The starting design is an antibody Fv set against a PaaI family thioesterase from Microbacteriaceae. Its heavy chain (HC) faces mostly acidic loops, while its light chain (LC) covers an arginine-rich stretch and a neighboring helix.

Target: MTGTRLRPMRQDHDLEVLLRTPIHEHMGLREAEPGNPDAGLMLVCERPIANNSLMLHGGMIATSIDCAAAYAMFPTLSDDEVIMTSSLSISYMRPVPIGSEVRIRAEIVRRGRNTAFLTVTVRVGEKLIATAQIVKSIVHLDED

Starting design: VH: QVQLQESGPGLVAPSQSLSITCTVSGFSLTRFRVNWVRQPPGKGLEWLGMIRTSDKAYYNSALKSRLSISKDNSKSQVFLKMNSLHTDDTARYYCARDRSNVMLYWGQGTTVTVSS VL: DIVLTQSPASLSASVGETVTITCRASGNVHETLAWYQQKQGKSPQLLVYYADDLADGVPSRFSGSGSGTQYSLKINSLQPDDFGSYYCQHFYTLRTFGGGTKLEIK

Co-folded model of the target and the binder:
Amino acid sequence: MTGTRLRPMRQDHDLEVLLRTPIHEHMGLREAEPGNPDAGLMLVCERPIANNSLMLHGGMIATSIDCAAAYAMFPTLSDDEVIMTSSLSISYMRPVPIGSEVRIRAEIVRRGRNTAFLTVTVRVGEKLIATAQIVKSIVHLDED
Amino acid sequence: QVQLQESGPGLVAPSQSLSITCTVSGFSLTRFRVNWVRQPPGKGLEWLGMIRTSDKAYYNSALKSRLSISKDNSKSQVFLKMNSLHTDDTARYYCARDRSNVMLYWGQGTTVTVSS
Amino acid sequence: DIVLTQSPASLSASVGETVTITCRASGNVHETLAWYQQKQGKSPQLLVYYADDLADGVPSRFSGSGSGTQYSLKINSLQPDDFGSYYCQHFYTLRTFGGGTKLEIK
């Protein structure tokens, strides 16, 4: 590959493309309220994403948080911008049994030129399952 | 370097359609978005819409029913069409290229007068 | 849609003075706010973006500030070349310009 330069930095910011990413499809992630991006994402906990105790895997919660953050960020990104997660801090509060409907909602706290800060909540009904803080780096593609 | 130039009809009758072409150089339409902005004489700037590298276009909600933005990447051209013109559509029309969500590079603009 | 209310609409000041122009958003734009200068007969030019980042080549006597719904552009030590119109613009998801401020040099 030394003779071929890949362009791995360009990112498609279409929300349908985000949700059709294989891992996100596997998890059953979808818009919580179609046509209302402020409502965030949802999934139903099913066996393929459950841990050995038949609860939603903590790694799947983390992935859903990261996806919800991208879901909130993508409408704010220009085509010359790429986001990458710089840090993710999660406080897990309650387990999520199989069959539970999970809602994941990210909120942008600050959208700077090079860095965005978000908070994310994860709920089943009214019960708070997890909270998170996430920092996204914003990389700017070269002009040529 | 990066350049944008608008070309339009100059004078158009009411109820007709406006077509403006933005010809770009120094960058590829596959890599950067282009915005359309207008300015009526003696008035402020009004954002009309933008077209993304994916050809998806977004519009000012107040004008959306009358606007269409498209492009031809191989010709380095972006097109603005506005239907059902009224005299209030008289303005200088600009195209501008995004960088980091802001319009860093602007064309000179082209004046369109809507009059009988 | 987020509405930007810019004040004052016009302003007269002398060379050497400091002026401040304000921009109020009807909803939080999370610092996705820009300022443009437009000199008579010319295209707009970017001055500030992301509330407080100066565009390349802009003199340091210009500064932006603000957060949430309240933003300002400050011009220290006005120069003759600073007269013209100034516009704020948010770019959170779509775009809206403020109504503009015409700065006239006495």

Structures here are modeled, and every verdict on binding is a prediction from the modeled interface, not a measurement. Numbering is sequential along each chain, and residues without HC or LC belong to the target.

HC R52, HC R97 and HC R99 form salt bridges among D79, D80 and E143, while HC S100 and HC N101 add hydrogen bonds nearby. LC Y50 lies along R111, G112 and R113. This design is the first incumbent, the running best from which each candidate is made and against which it is judged.

The first candidate, HC R31→D with HC R52→K, is predicted to bind far worse. The arginines paired with D144 and D79, respectively. Aspartate may be repelled by the acidic tail, and lysine offers fewer hydrogen-bonding directions, but no reliable pose emerges to check either idea.

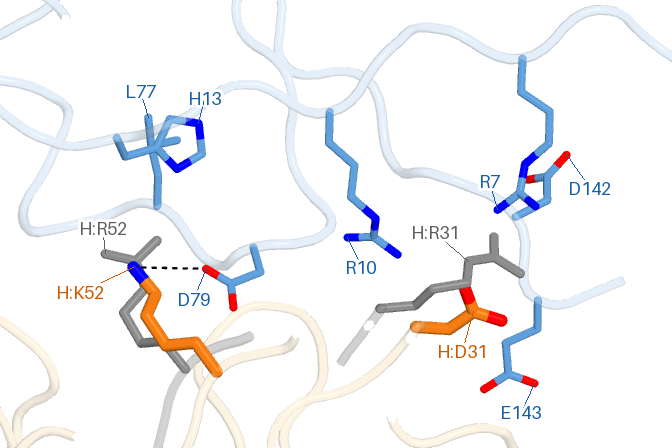
HC R31→D and HC R52→K near R10, H13 and D79, with old side chains gray, new ones orange and target residues blue. These views use one predicted model apiece and draw its polar contacts as dashes; the description keeps to bonds found in a majority of the models.

HC N101→A with HC Y105→R is also predicted to bind far worse. The asparagine hydrogen-bonded to E81 and the backbone of T76 and S78, and the tyrosine to E143. Alanine cannot make those side-chain bonds, a plausible cost, though the new arrangement is uncertain.

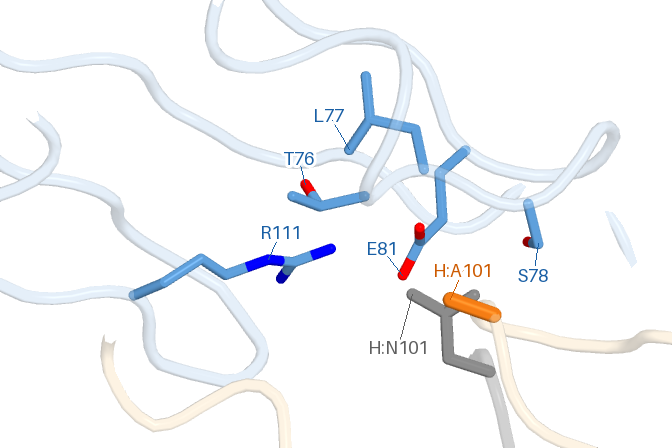
HC N101→A beside T76, S78 and E81.

With LC Y49→V and LC T93→R, the design is predicted to bind better. Valine gives up a hydrogen bond and most contact with R113. The arginine keeps threonine's contact with P75, adds a backbone hydrogen bond there and reaches D38 for a salt bridge, which may outweigh that loss. Both mutations enter the incumbent.

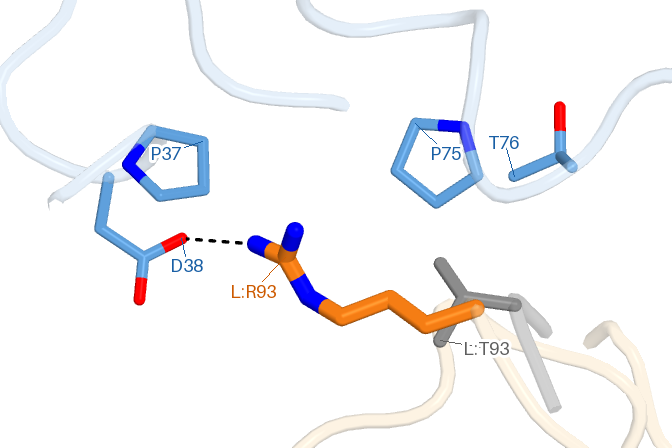
LC T93→R near D38 and P75.

Combining LC T32→N and LC Y50→I makes predicted binding far worse. The threonine rested against T76 and R111, and the tyrosine hydrogen-bonded to R111. Isoleucine lacks both the hydroxyl and the flat ring that suit an arginine-lined surface, although this candidate cannot be placed with confidence.

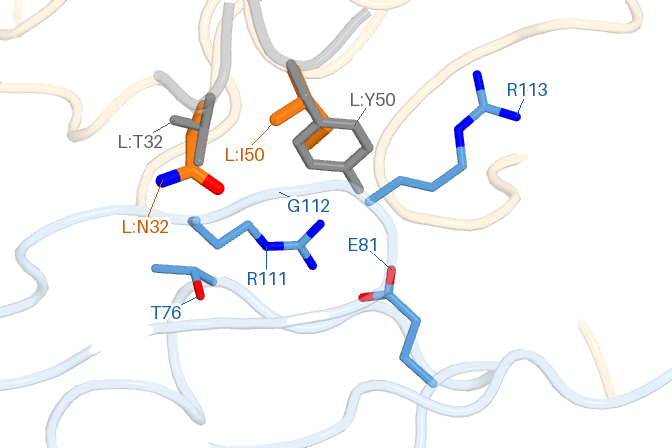
LC Y50→I and LC T32→N near T76, R111 and R113.

HC T53→E plus HC R97→V is predicted to bind far worse. The threonine hydrogen-bonded to D79, and the arginine paired with E143. No dependable structure results, but adding negative charge and removing positive charge probably suits these acidic loops poorly.

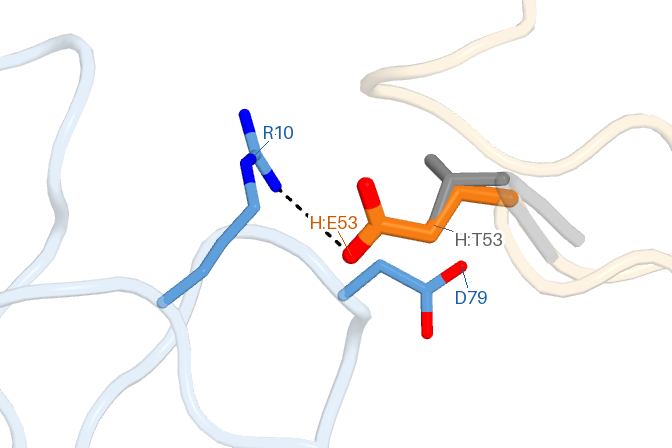
HC T53→E beside R10 and D79.

For LC T32→L with LC R93→Y, the prediction is far worse binding. Leucine keeps threonine's partners, T76 and R111. Tyrosine leans against P37 and P75 but loses the D38 salt bridge and the backbone bond to P75, suggesting that ring packing is a poor substitute here.

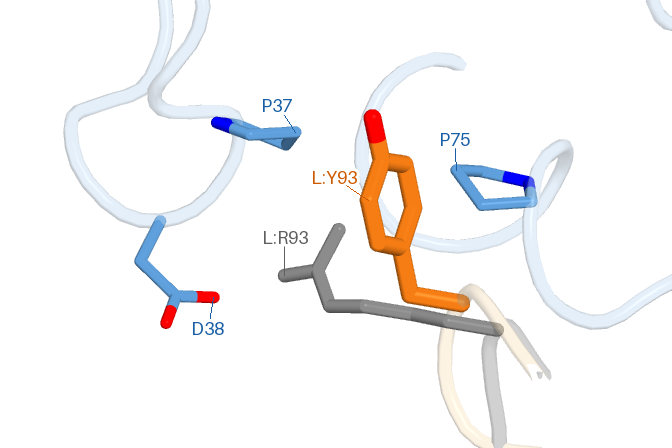
LC R93→Y near P37, D38 and P75.

A candidate carrying HC D98→I and LC L54→Y is predicted to bind far worse. Isoleucine only grazes S78, to which aspartate hydrogen-bonded, and HC R33 loses its bond to S78 too. LC Y54 gains a backbone hydrogen bond with R113, apparently too little to compensate.

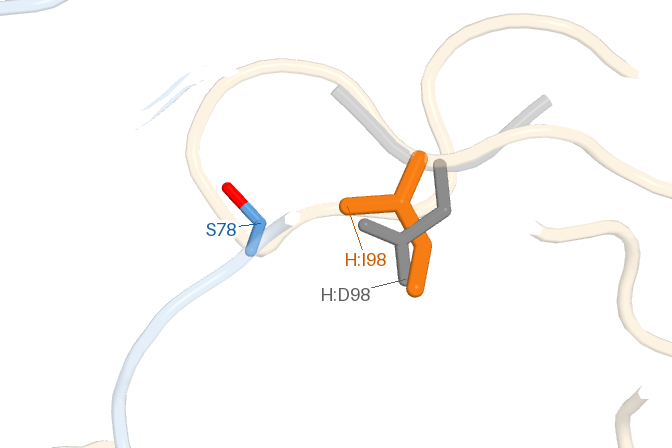
HC D98→I beside S78.

LC E31→Q together with LC T32→L is predicted to bind worse. Glutamine stays against R110 without glutamate's salt bridge, and leucine again touches T76 and R111. Since LC D52 takes over the pairing with R110, these local contacts do not clearly explain the decline.

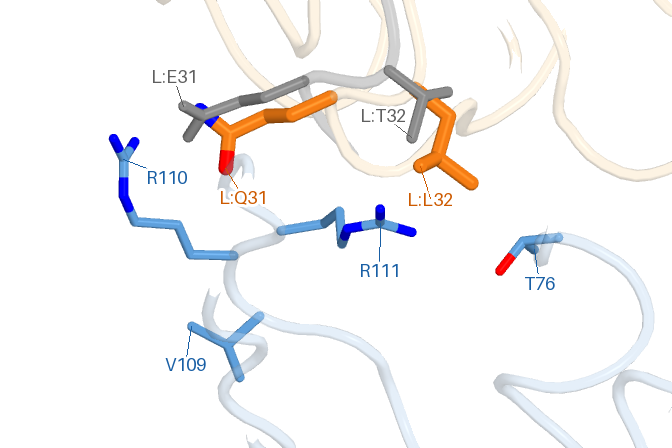
LC E31→Q and LC T32→L near T76, R110 and R111.

Predicted binding is far worse with HC R52→V and HC S100→R. Valine cannot keep the incumbent's salt bridges to D14 and D79. The serine hydrogen-bonded to D80 and H140, in a space that may be too tight for arginine, though the model settles on no trustworthy pose.

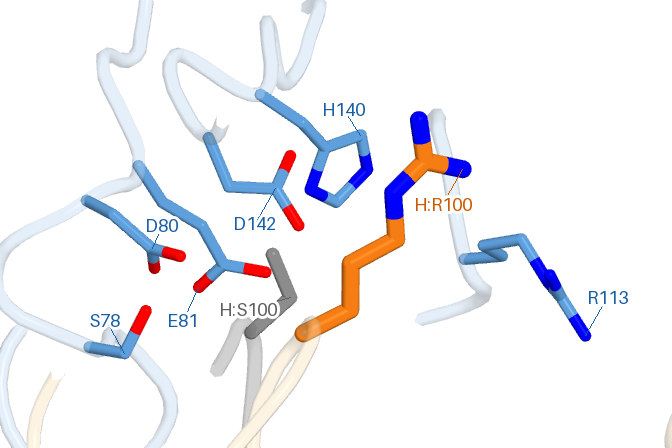
HC S100→R among D80, E81 and H140.

HC R31→K with HC R97→Y is predicted to bind about as well as the incumbent, which stays. Lysine keeps the backbone bond to R10 but drops the D144 salt bridge. Tyrosine replaces a salt bridge to E143 with a hydrogen bond and packing. Neither arginine seems indispensable, perhaps because HC R33 and HC R99 find new salt bridges.

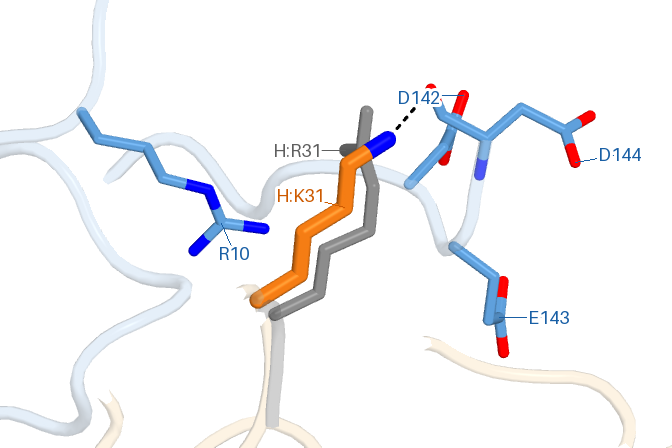
HC R31→K near R10 and D144.

Pairing HC S100→R with LC Y50→W yields a candidate predicted to bind far worse. Both mutations enlarge residues already in close contact, one at D80 and H140, the other along R111 to R113. Crowding is plausible, but the new contacts cannot be assigned reliably.

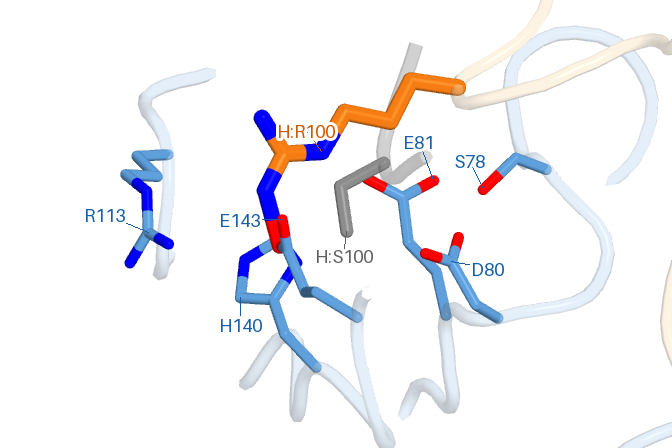
HC S100→R near D80, R113 and H140.

HC S100→G with LC E31→Q is predicted to bind far worse. Glycine loses the bonds to D80 and H140, while glutamine trades the R110 salt bridge for a hydrogen bond. Taken with the arginine candidates, this suggests that serine's combination of small size and a hydroxyl matters.

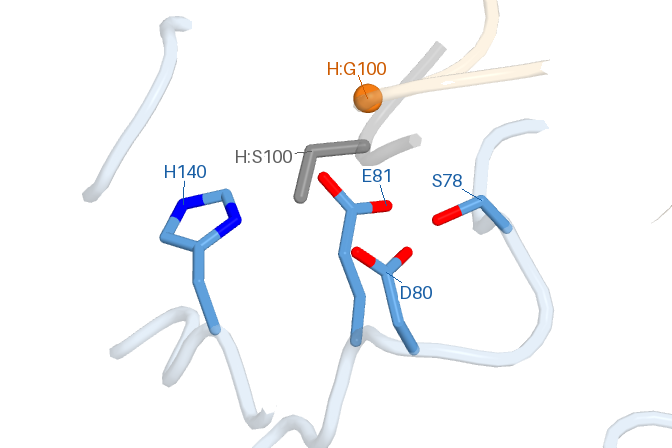
HC S100→G beside D80, E81 and H140.

LC H30→Y and LC E31→N give a design predicted to bind better. Tyrosine still lies against I108, and a backbone bond with R111 replaces histidine's bond to the I108 backbone. Asparagine touches R110 without a salt bridge, so a charge at this position appears unnecessary. Both mutations are carried forward, and neither can be credited alone.

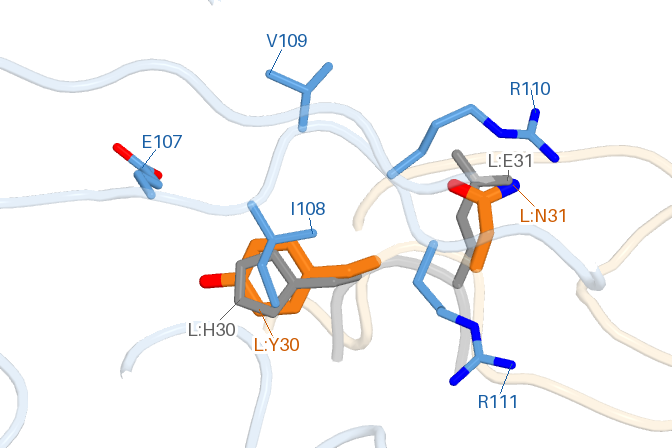
LC H30→Y and LC E31→N along I108, R110 and R111.

With HC Y58→L and HC V102→I, the candidate is predicted to bind better and becomes the incumbent. Neither original residue holds a lasting target contact, and afterward the isoleucine merely brushes R113. The benefit may be indirect: HC R52 shifts from D79 to D12, and HC T53 gains contact with R10.

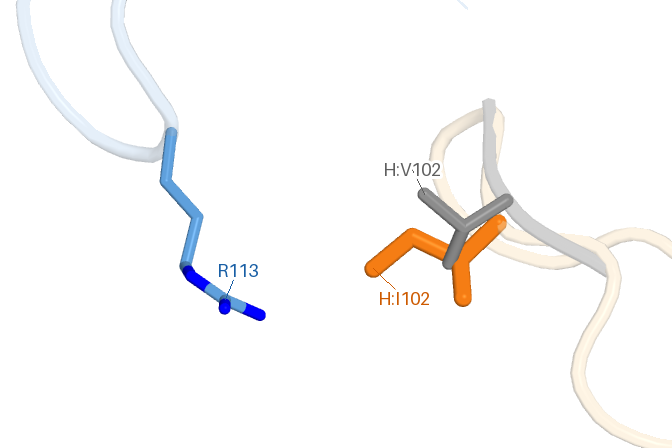
HC V102→I near R113.

HC D98→A plus HC N101→F is predicted to bind far worse. In the incumbent, the aspartate only skims S78, while the asparagine hydrogen-bonds to the T76 backbone. A bulky phenyl ring cannot supply that bond and may not fit, though the resulting pose is uncertain.

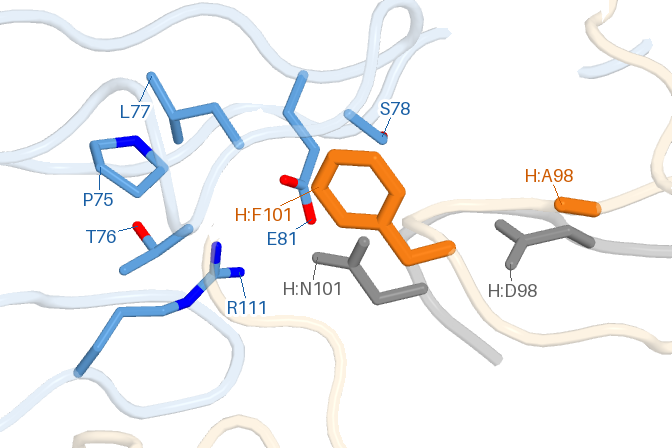
HC N101→F and HC D98→A near T76, S78 and E81.

For LC Y50→D with LC Y92→S, predicted binding is far worse. Aspartate forms a salt bridge with R113 but abandons R111 and G112, and LC D53 loses its own bridge to R113. Serine retains little of tyrosine's contact with P75 and T76. Matching charge apparently cannot replace the coverage of two rings.

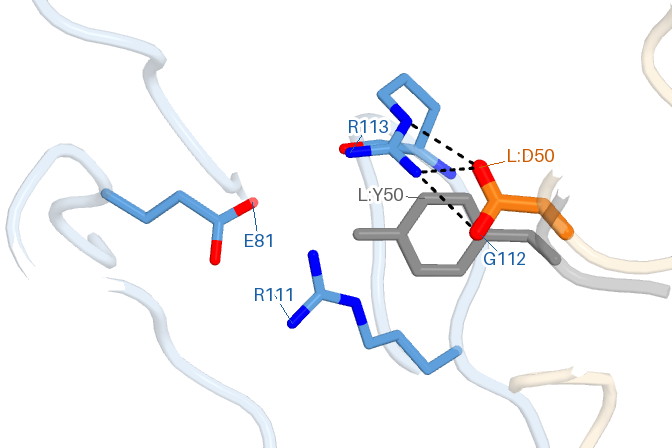
LC Y50→D beside R111, G112 and R113.

HC R99→I with LC Y92→K is predicted to bind far worse. Isoleucine touches D80, D142 and D144 but forfeits arginine's salt bridges to D80 and E143 and its bond to the L141 backbone. Lysine scarcely reaches P75 and T76, where tyrosine rested. Either loss could contribute.

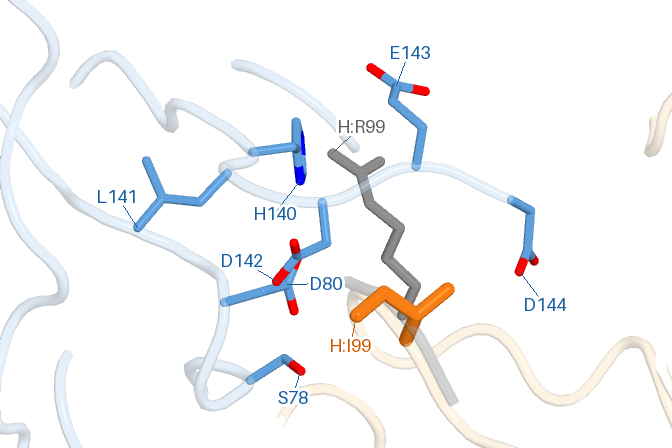
HC R99→I among D80, L141, D142, E143 and D144.

The best design overall carries LC Y49→V, LC T93→R, LC H30→Y, LC E31→N, HC Y58→L and HC V102→I. It is predicted to bind far better than the start, with a confidently modeled interface.

Final design: VH: QVQLQESGPGLVAPSQSLSITCTVSGFSLTRFRVNWVRQPPGKGLEWLGMIRTSDKALYNSALKSRLSISKDNSKSQVFLKMNSLHTDDTARYYCARDRSNIMLYWGQGTTVTVSS VL: DIVLTQSPASLSASVGETVTITCRASGNVYNTLAWYQQKQGKSPQLLVVYADDLADGVPSRFSGSGSGTQYSLKINSLQPDDFGSYYCQHFYRLRTFGGGTKLEIK

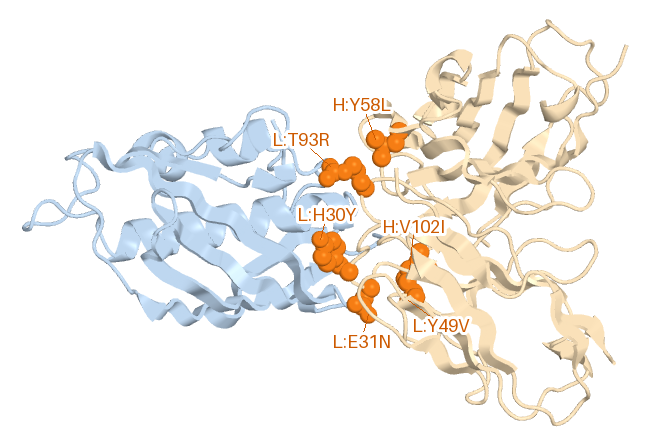
The final complex, with the target pale blue, the binder pale orange and side chains that differ from the start as orange spheres.

Because the mutations come in pairs, preferences at single positions remain inferences. Against the acidic loops, the predictions favor a long cation at HC R99 for D80 and E143, another at HC R52 for a nearby aspartate, and compact hydrogen-bonding side chains at HC T53, HC S100 and HC N101. HC R31 and HC R97 tolerate a joint change to lysine and tyrosine.

On the other side of the site, they favor tyrosines at LC Y50 along R111 to R113, LC Y92 against P75 and T76, and LC Y30 on I108. These are supported by small polar residues at LC N31 and LC T32, arginine at LC R93 near P75, and the acids LC D52 and LC D53 opposite R110 and R113. The predictions argue against adding acids beside the acidic loops, putting bulk in the small polar sites or stripping their hydrogen-bonding groups, and trading broad aromatic contact for charge alone.